Designing an antibody Fv against a Massilia Rap1a immunity protein

The target, a Rap1a immunity protein domain-containing protein from Massilia: MTGEQFVRDMVAMPKNDLASLRRERAMGYMDGLLDGTVGVRWCPNGQPVAHELSYEAAEQMKRLPPHQLTGSAAELALSMVSKIYPCPTPGSKP

The starting Fv, with heavy and light chains each numbered sequentially: VH: EVQLQQSGPELVKPGASVKMSCKASGYTFPYDEMHWNKQSHGKSLEWIGYIGFNGRYIGYNHKFKGKATLTVDKSSSTAYMDVRTLTSEDSAVYYCGRGFSGMMQYWGQGTTLTVSS VL: DVLMTQTPLSLPVSLGDQASISCRSSQTVESLFGLQRLEWYLQKPGQSPKLLIYKASDRLSGVPDRFSGSGSGTDFTLKISRVEAEDLGVYYCFQTRQLPFTFGGGTKLEIK

Structure prediction before any mutation:
């Protein structure tokens, strides 16, 4: 999923079935990404993680220059989330 | 178009319970939430809690824990609020609102609850 | 709990006036990603509340551009550039930064 597609699907308030389905898929994409990389790419360290994290990440991506959104939403999201929830230095790997 | 239809007004005696409903027509998205709000006559709005239609996200205002219970029926796109051990202080208009962590774009018409001896 | 304090409680205006409503929170409503988790609602007499502004400054589709929201952190303002009769009612700010979500006490916009 590109950054542009993720932002479009997450930021706009859905008005119909298709828009709502696209948002559900984008949320599932982010949920799977975060679950598969926790402890490696990002570390909450016992801190609570808000369920609206994917929406907040998409809103931050929207602030980026449009040419940066042609790439992977996954790498953009992990870059943002890892800054907020950094892993300890020893033993961190992709 | 999304519309929220709430159940009709309730007149009940102190000590009873009431279960009110909020049915979403049009489209219902499982990750969206139904929020519930209380407004006593002539007073501000008070947030009661939210529940996601997928059942995974639920949050309560601590002031309403044990007083209100939120549930959903995904198959009928209906959210429910059960208010127990009613007193006159529970007399209010109760609104449902559909959104995601707030951003309640769609609101029901309100259910008036009157608790009278 | 985050206390939301609105001023004024009542704001009498003439049609065509500019109106300004303040909302202050007892704690920041800025999220970890820098979003202002602050919303504005209007409740017209006898009606359900309606969302006007979210993220402090974003107008919901269909909300006239005479409404503008601003502010960050703990201090927020809703401005109406030219008040019309349909704008009358009670305005509420609402924070979603942390549970429980909380409304302000309301500001009644009414005719002088």
């Amino acid at each position: 999923m590109t950054g542009e597609q993720f932002v479009r699907d997450m930021v706009a308030m859905p008005k119909n079935d298709l828009a709502s389905l696209r948002r559900e898929r984008a949320m599932g994409y982010m949920d799977g990404l975060l679950d598969g990389t926790v402890g490696v790419r990002w570390c909450p360290n016992g801190q609570p993680v808000a369920h609206e994290l994917s929406y907040e990440a998409a809103e931050q991506m929207k602030r980026l220059p449009p040419h940066q959104l042609t790439g992977s939403a996954a790498e953009l999201a992990l870059s943002m989330v890892s800054k907020i929830y950094p892993c300890p230095t020893p033993g961190s790997k992709p | 178009e999304v519309q929220l239809q709430q159940s009709g007004p309730e007149l009940v005696k102190p000590g009873a319970s009431v279960k009110m409903s909020c049915k979403a027509s049009g489209y219902t998205f499982p990750y969206d939430e139904m929020h519930w709000n209380k407004q006593s006559h002539g007073k501000s709005l008070e947030w009661i809690g939210y529940i996601g239609f997928n059942g995974r996200y639920i949050g309560y205002n601590h002031k309403f824990k044990g007083k209100a219970t939120l549930t959903v029926d995904k198959s009928s796109s209906t959210a429910y609020m059960d208010v127990r051990t009613l007193t006159s202080e529970d007399s209010a208009v109760y609104y449902c609102g559909r959104g995601f962590s707030g951003m309640m774009q769609y609101w029901g018409q309100g259910t008036t609850l009157t608790v009278s001896s | 709990d985050v206390l939301m304090t609105q001023t004024p409680l009542s704001l009498p205006v003439s049609l065509g006036d500019q109106a300004s409503i303040s909302c202050r929170s007892s704690q920041t409503v800025e999220s970890l990603f820098g979003l202002q988790r602050l919303e504005w609602y209007l409740q017209k007499p006898g009606q359900s509340p309606k969302l006007l502004i979210y993220k402090a400054s974003d107008r919901l589709s269909g909300v006239p551009d005479r409404f503008s929201g601003s502010g960050s952190g703990t201090d927020f303002t809703l401005k109406i550039s030219r008040v019309e009769a349909e704008d009358l009612g009670v305005y509420y700010c609402f924070q979603t930064r942390q549970l429980p979500f909380t409304f302000g006490g309301g500001t009644k916009l009414e005719i002088k």

All structures and binding effects described here are computed rather than measured.

1. Light p.Phe33Leu, p.Gly34Glu and p.Phe101Tyr together are predicted to tighten binding. In light CDR1, Leu33 gives up the phenyl ring's contacts with target Leu53 and Met80, but keeps Glu56, Ile84 and a backbone hydrogen bond to Gln60, and adds Ala57. A smaller side chain may sit more easily against this helix. Light Glu34 and Tyr101 only brush the target, though their share of the gain cannot be separated. This mutant becomes the template, the design that receives further swaps.

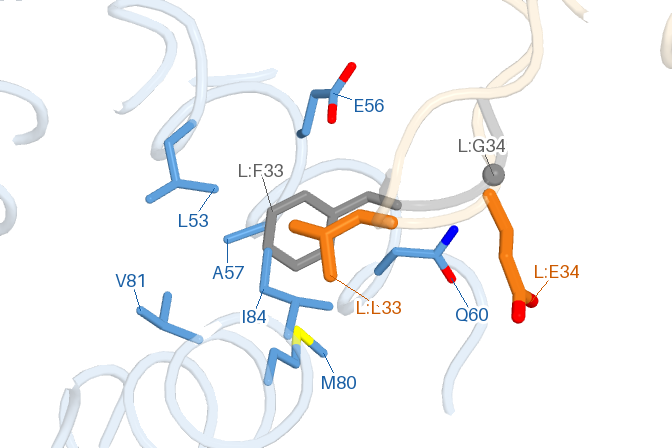
Light p.Phe33Leu and p.Gly34Glu near target Glu56, Ala57, Gln60 and Ile84, with old side chains gray, new ones orange and target residues blue. The close-ups each come from a single predicted structure, whose polar contacts are dashed; the text goes by what most predictions agree on, which may be fewer bonds.

2. With heavy p.Phe29Thr and light p.Glu34Gly and p.Leu35Val, computed binding goes down sharply. Heavy position 29, in CDR1, moves from target Pro14 to Ser20 and Glu24. Light Gly34 makes a backbone hydrogen bond to target Arg63, while the shorter light Val35 no longer reaches Gln60. Heavy Phe100 also leaves target His51 and Glu52, so the disturbance spreads beyond the swapped sites. The template stays.

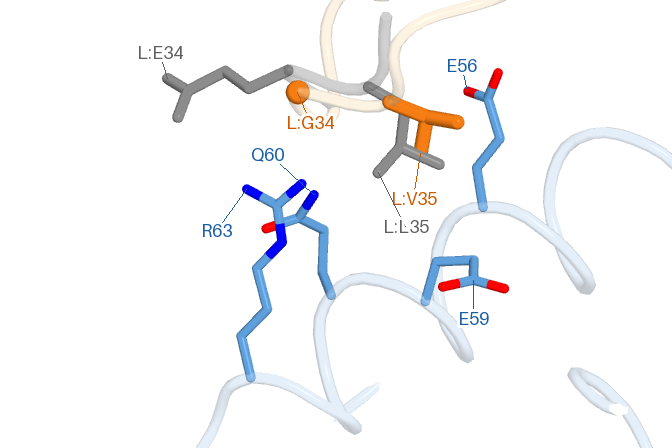
Light p.Leu35Val and p.Glu34Gly beside target Glu56, Glu59, Gln60 and Arg63.

3. Heavy p.Pro30Gln and p.Glu33Gln, combined with light p.Arg37Tyr, are computed to be strongly unfavorable. In light CDR1, Tyr37 packs against target Glu56 and hydrogen-bonds to it, but cannot replace arginine's salt bridge. Heavy Gln33 loses the hydrogen bond to target His51, while heavy Gln30 gains a backbone bond to Glu24. Removing a positive charge from beside an acidic helix is one plausible cost. The swaps are dropped.

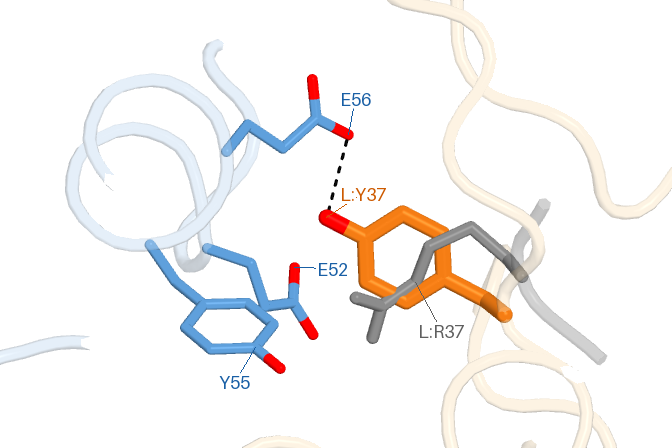
Light p.Arg37Tyr with target Glu52, Tyr55 and Glu56.

4. Heavy p.Phe29Thr and p.Ser101Ala with light p.Leu99Gln leave computed binding essentially unchanged. In heavy CDR3, Ala101 lacks the hydroxyl that bonded to target Glu52, but packs on both Glu52 and Tyr55. Heavy Thr29 again meets target Ser20 and Glu24, and light position 99 makes no lasting contact either way. The serine's bond appears dispensable, and Thr29 alone seems unlikely to explain mutant 2. The template is kept.

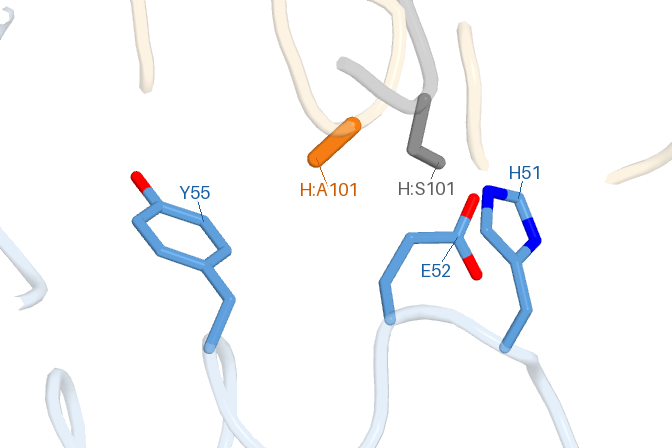
Heavy p.Ser101Ala near target His51, Glu52 and Tyr55.

5. The mutant carrying heavy p.Thr28Arg and light p.Leu35Glu and p.Tyr101Arg is predicted to bind far more weakly. No reliable complex emerges, so its contacts are unknown. In the template, heavy Thr28 makes backbone hydrogen bonds to target Asp17 and Ser20, and light Tyr101 grazes His51. Light Leu35 lies on target Glu56, Glu59 and Gln60, where another carboxylate would probably be repelled. Nothing is carried forward.

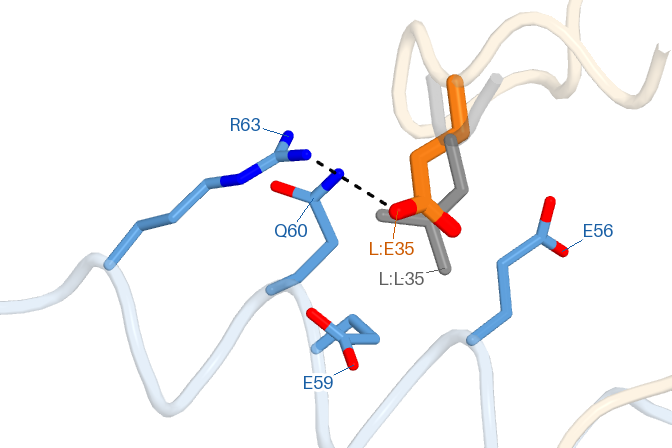
Light p.Leu35Glu with target Glu56, Glu59, Gln60 and Arg63.

6. Computed binding goes down with light p.Leu33Phe, p.Glu34Gly and p.Leu35Val. The restored light Phe33 reaches target Leu53 and Met80 again, and its backbone bond shifts from Gln60 to Arg63. Light Gly34 also bonds to Arg63, and light Val35 loses Gln60. Broader hydrophobic contact is evidently not enough. Mutants 2 and 6 share the glycine and valine, putting either under suspicion, and the template stands.

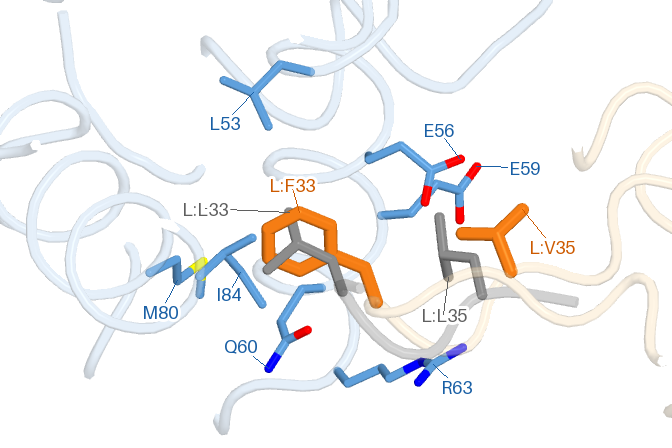
Light p.Leu33Phe and p.Leu35Val against target Leu53, Glu56, Gln60, Met80 and Ile84.

7. Heavy p.Arg56Lys and p.Tyr57Arg with light p.Lys55Val are computed to be favorable. In light CDR2, Val55 exchanges a salt bridge with target Glu59 for packing on Tyr55. It also removes a positive charge that, in some earlier models, lies near target Lys62. In heavy CDR2, Lys56 loses arginine's salt bridge to target Asp31, while Arg57 keeps the contact with His51. Heavy Tyr31 now meets target Asp17 and Leu21, and heavy Asp32 bonds to Ser20. This new packing may outweigh the lost ion pairs. The mutant becomes the template.

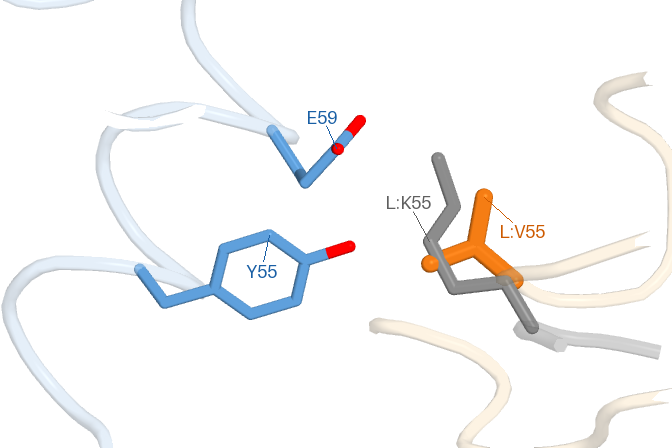
Light p.Lys55Val beside target Tyr55 and Glu59.

8. Light p.Ser31Thr, p.Leu32Phe and p.Leu60Trp give a mutant predicted to bind more weakly. Each side chain grows and keeps its target partner: Thr31 bonds to Glu56, Phe32 packs on Ile84, and Trp60 covers Met13 and now Pro14. Heavy Phe100 loses target Ala12, but the contacts do not clearly explain the decline. The template is unchanged.

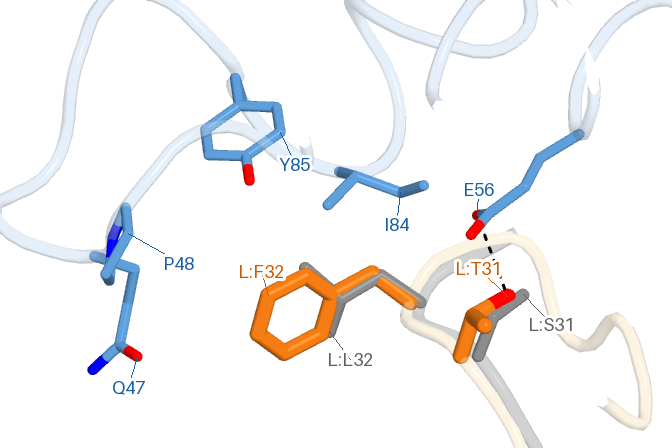
Light p.Leu32Phe and p.Ser31Thr near target Glu56, Ile84 and Tyr85.

9. Heavy p.Tyr31Phe with light p.Val55Ile and p.Asp58Asn lowers computed binding steeply. Without its hydroxyl, heavy position 31 loses target Asp17. Light Ile55 still packs on target Tyr55, but neutral light Asn58 forfeits a salt bridge to Lys62, even as it relieves a like-charge approach to Glu59. Heavy Arg98 and Phe100 both let go of target Pro14. These conservative swaps may together loosen several parts of the interface, and none is kept.

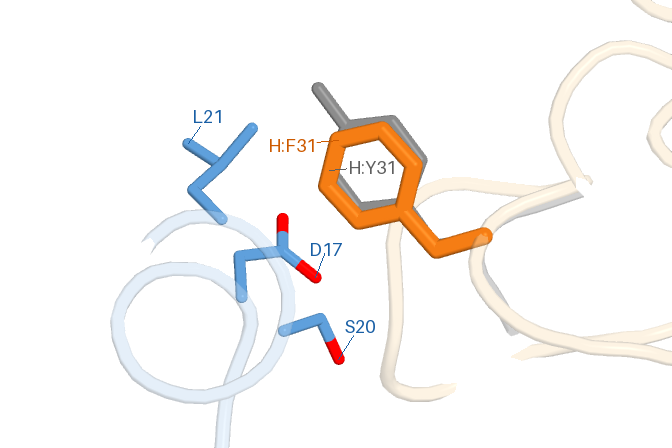
Heavy p.Tyr31Phe with target Asp17, Ser20 and Leu21.

10. The combination of heavy p.Gly52Met and p.Arg57Tyr with light p.Val55Lys is computed to be unfavorable. Heavy Met52 and Tyr57 both pack on target His51. Light Lys55 regains the salt bridge to target Glu59, but leaves Tyr55 and sits close to the positive Lys62. The Fv shifts, and heavy Thr28 and Tyr31 lose target Asp17. As in mutant 7, the ion pair seems worth less than the arrangement it displaces. The template remains.

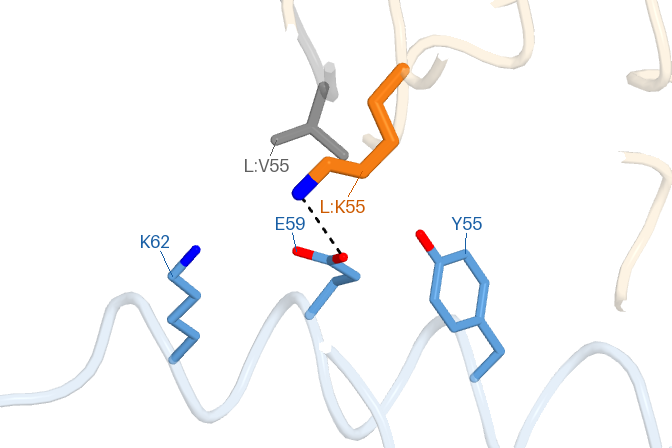
Light p.Val55Lys among target Tyr55, Glu59 and Lys62.

11. Computed binding falls heavily with heavy p.Phe53Asn and light p.Leu32Glu and p.Leu35Phe. The complex cannot be modelled with confidence. In the template, heavy Phe53 rests on target Glu24, light Leu32 on Ile84, and light Leu35 on Tyr55, Glu56 and Glu59. A charge against isoleucine, a bulky ring against the helix or the loss of the heavy-chain ring could each be responsible. The mutant is set aside.

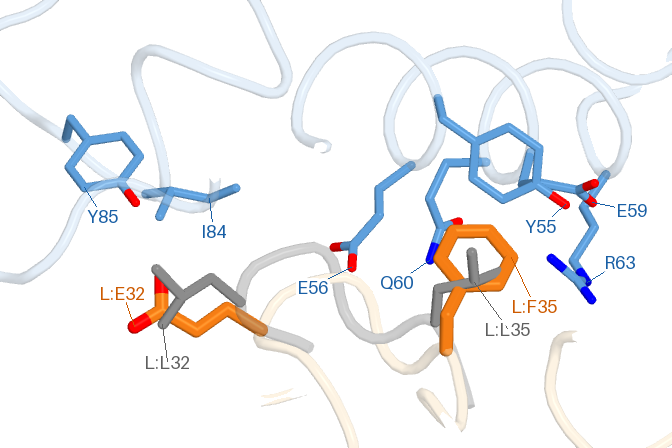
Light p.Leu35Phe and p.Leu32Glu with target Tyr55, Glu56, Glu59 and Ile84.

12. Light p.Glu34His, p.Leu35His and p.Tyr54Glu are predicted to weaken binding greatly, and the Fv's placement is again uncertain. The template's light Glu34 makes a backbone bond to target Gln60, and its framework Tyr54 skims Tyr55, Glu59 and Lys62. A new acid near Glu59 may be unwelcome, as may another ring at light position 35. The template is retained.

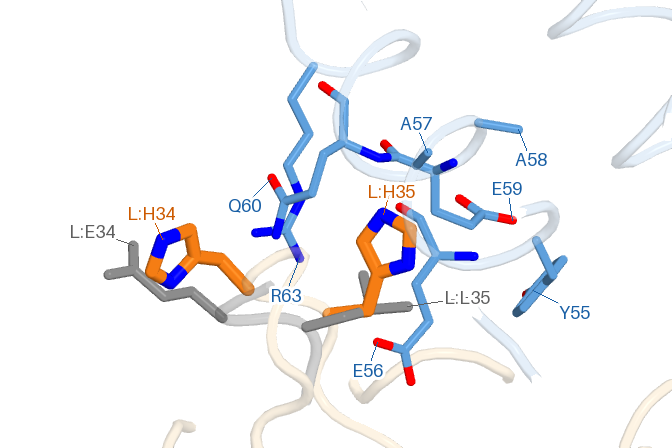
Light p.Leu35His and p.Glu34His, overlaid on the earlier design's pose, by target Glu56, Glu59, Gln60 and Arg63.

13. A mutant with light p.Ser31Met, p.Leu32Ile and p.Leu33Ile is predicted to bind much more weakly and yields no dependable pose. Light Met31 lacks the hydroxyl with which serine bonds to target Glu56. Both leucines pack on target Ile84 in the template, and adjacent isoleucines, which branch nearer the backbone, might reshape the loop. The cause is unresolved, and the swaps are discarded.

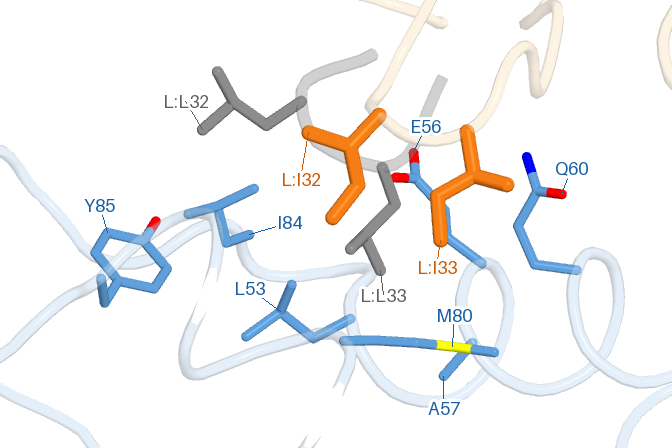
Light p.Leu33Ile and p.Leu32Ile, overlaid on the earlier design's pose, near target Leu53, Ala57, Met80 and Ile84.

14. Heavy p.Phe100Arg and p.Ser101Asp with light p.Ser31Asn are computed to be highly unfavorable. Heavy Phe100 lies among target Val11, Ala12, Pro14, Arg23 and Tyr55. Arginine there bonds to the backbone of Val11 and Ala12 and pairs with Glu59, but loses Pro14 and approaches the positive Arg23. Heavy Asp101 loses the bond to target Glu52, while light Asn31 preserves the one to Glu56. The new polar contacts probably repay little of the cost of putting charges in this partly nonpolar site. The template stays.

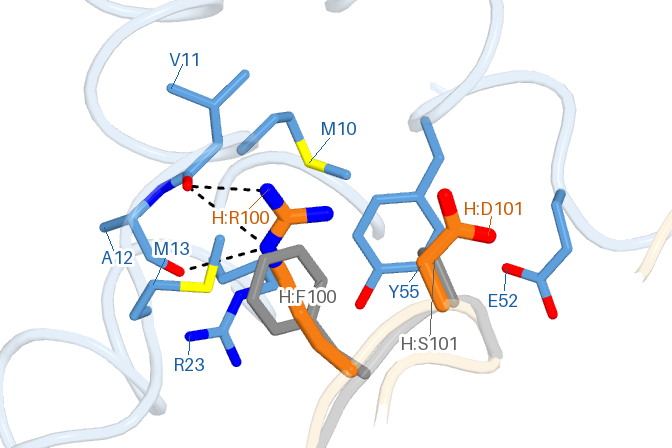
Heavy p.Phe100Arg and p.Ser101Asp with target Val11, Ala12, Arg23, Glu52 and Tyr55.

15. With heavy p.Asp32Glu and light p.Leu33Pro and p.Val55Pro, computed binding drops markedly. Heavy Glu32 preserves the interactions with target Ser20 and Arg23. Light Pro33 keeps the backbone bond to target Gln60 but loses all of leucine's packing, and light Pro55 scarcely reaches target Tyr55. The prolines, which also constrain their loops, are the likelier culprits. These swaps are not adopted.

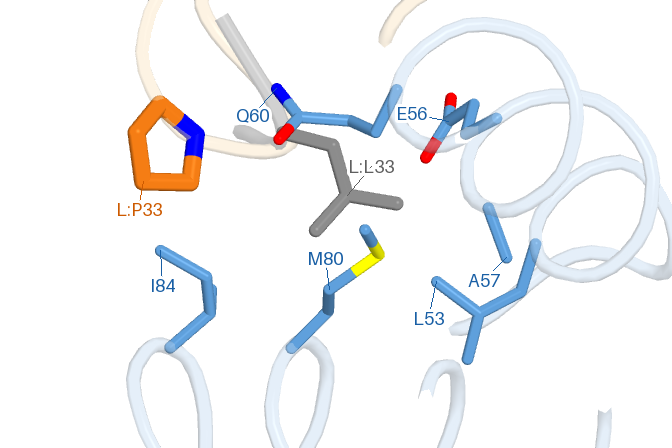
Light p.Leu33Pro facing target Leu53, Glu56, Ala57, Gln60 and Ile84.

16. Heavy p.Ser101Ala with light p.Leu33Thr and p.Leu35Val gives a mutant predicted to bind more tightly. Light Thr33 gives up target Leu53, Met80, Ile84 and the bond to Gln60, but packs on Glu56 and Ala57 and hydrogen-bonds to the Glu56 backbone. Light Val35 leaves target Tyr55 and adds Gln60, while heavy Ala101 stays on Tyr55. A closer fit to the helix may explain the gain. Valine is tolerated here beside light Glu34, hinting that Gly34 contributed to the losses in mutants 2 and 6. All three swaps are kept.

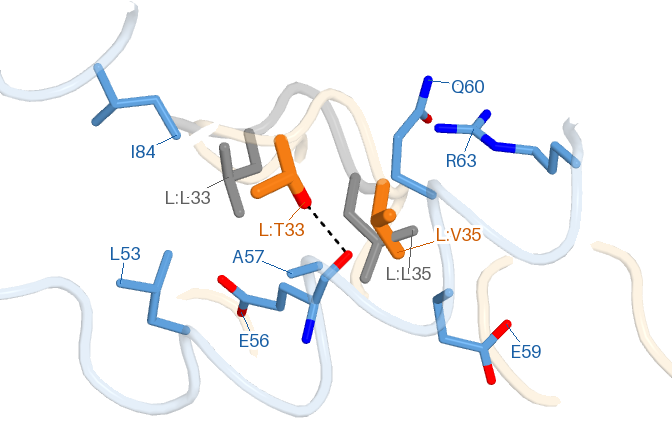
Light p.Leu33Thr and p.Leu35Val along target Glu56, Ala57, Glu59 and Gln60.

Mutant 16 is the best design overall, with a confidently modelled interface and far tighter predicted binding than the starting Fv. It carries heavy p.Arg56Lys, p.Tyr57Arg and p.Ser101Ala, and light p.Phe33Thr, p.Gly34Glu, p.Leu35Val, p.Lys55Val and p.Phe101Tyr.

Final sequence: VH: EVQLQQSGPELVKPGASVKMSCKASGYTFPYDEMHWNKQSHGKSLEWIGYIGFNGKRIGYNHKFKGKATLTVDKSSSTAYMDVRTLTSEDSAVYYCGRGFAGMMQYWGQGTTLTVSS VL: DVLMTQTPLSLPVSLGDQASISCRSSQTVESLTEVQRLEWYLQKPGQSPKLLIYVASDRLSGVPDRFSGSGSGTDFTLKISRVEAEDLGVYYCFQTRQLPYTFGGGTKLEIK

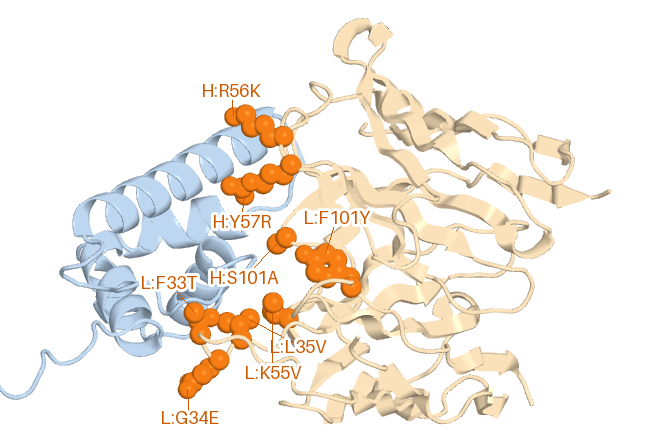
The whole final complex, with the target pale blue, the binder pale orange and side chains that differ from the start as orange spheres.

Because the swaps come in groups, the preferences at single positions are inferences. Along the target helix from Tyr55 to Gln60, the predictions favor compact, uncharged side chains: threonine at light 33, valine at light 35 and 55, and alanine at heavy 101. Charged partners flank them, with light Arg37 pairing with target Glu56 and light Asp58 with Lys62. Light Leu32 supplies a nonpolar contact with target Ile84, and keeping glutamate at light 34 is favored over glycine.

At the target's Val11 to Pro14 segment, the predictions favor keeping the aromatic heavy Phe100, which also reaches Arg23 and Tyr55. On the adjoining helix, heavy Thr28 bonds to target Asp17, heavy Tyr31 packs on Asp17, Ser20 and Leu21, and the acidic heavy Asp32 engages Ser20 and Arg23.

The predictions argue against rings or an acid at light 35, a charge at light 32 or heavy 100, prolines at light 33 and 55, and extra bulk for its own sake. They favor close packing and well-placed hydrogen bonds over added salt bridges, especially when the new charge lands beside a like one.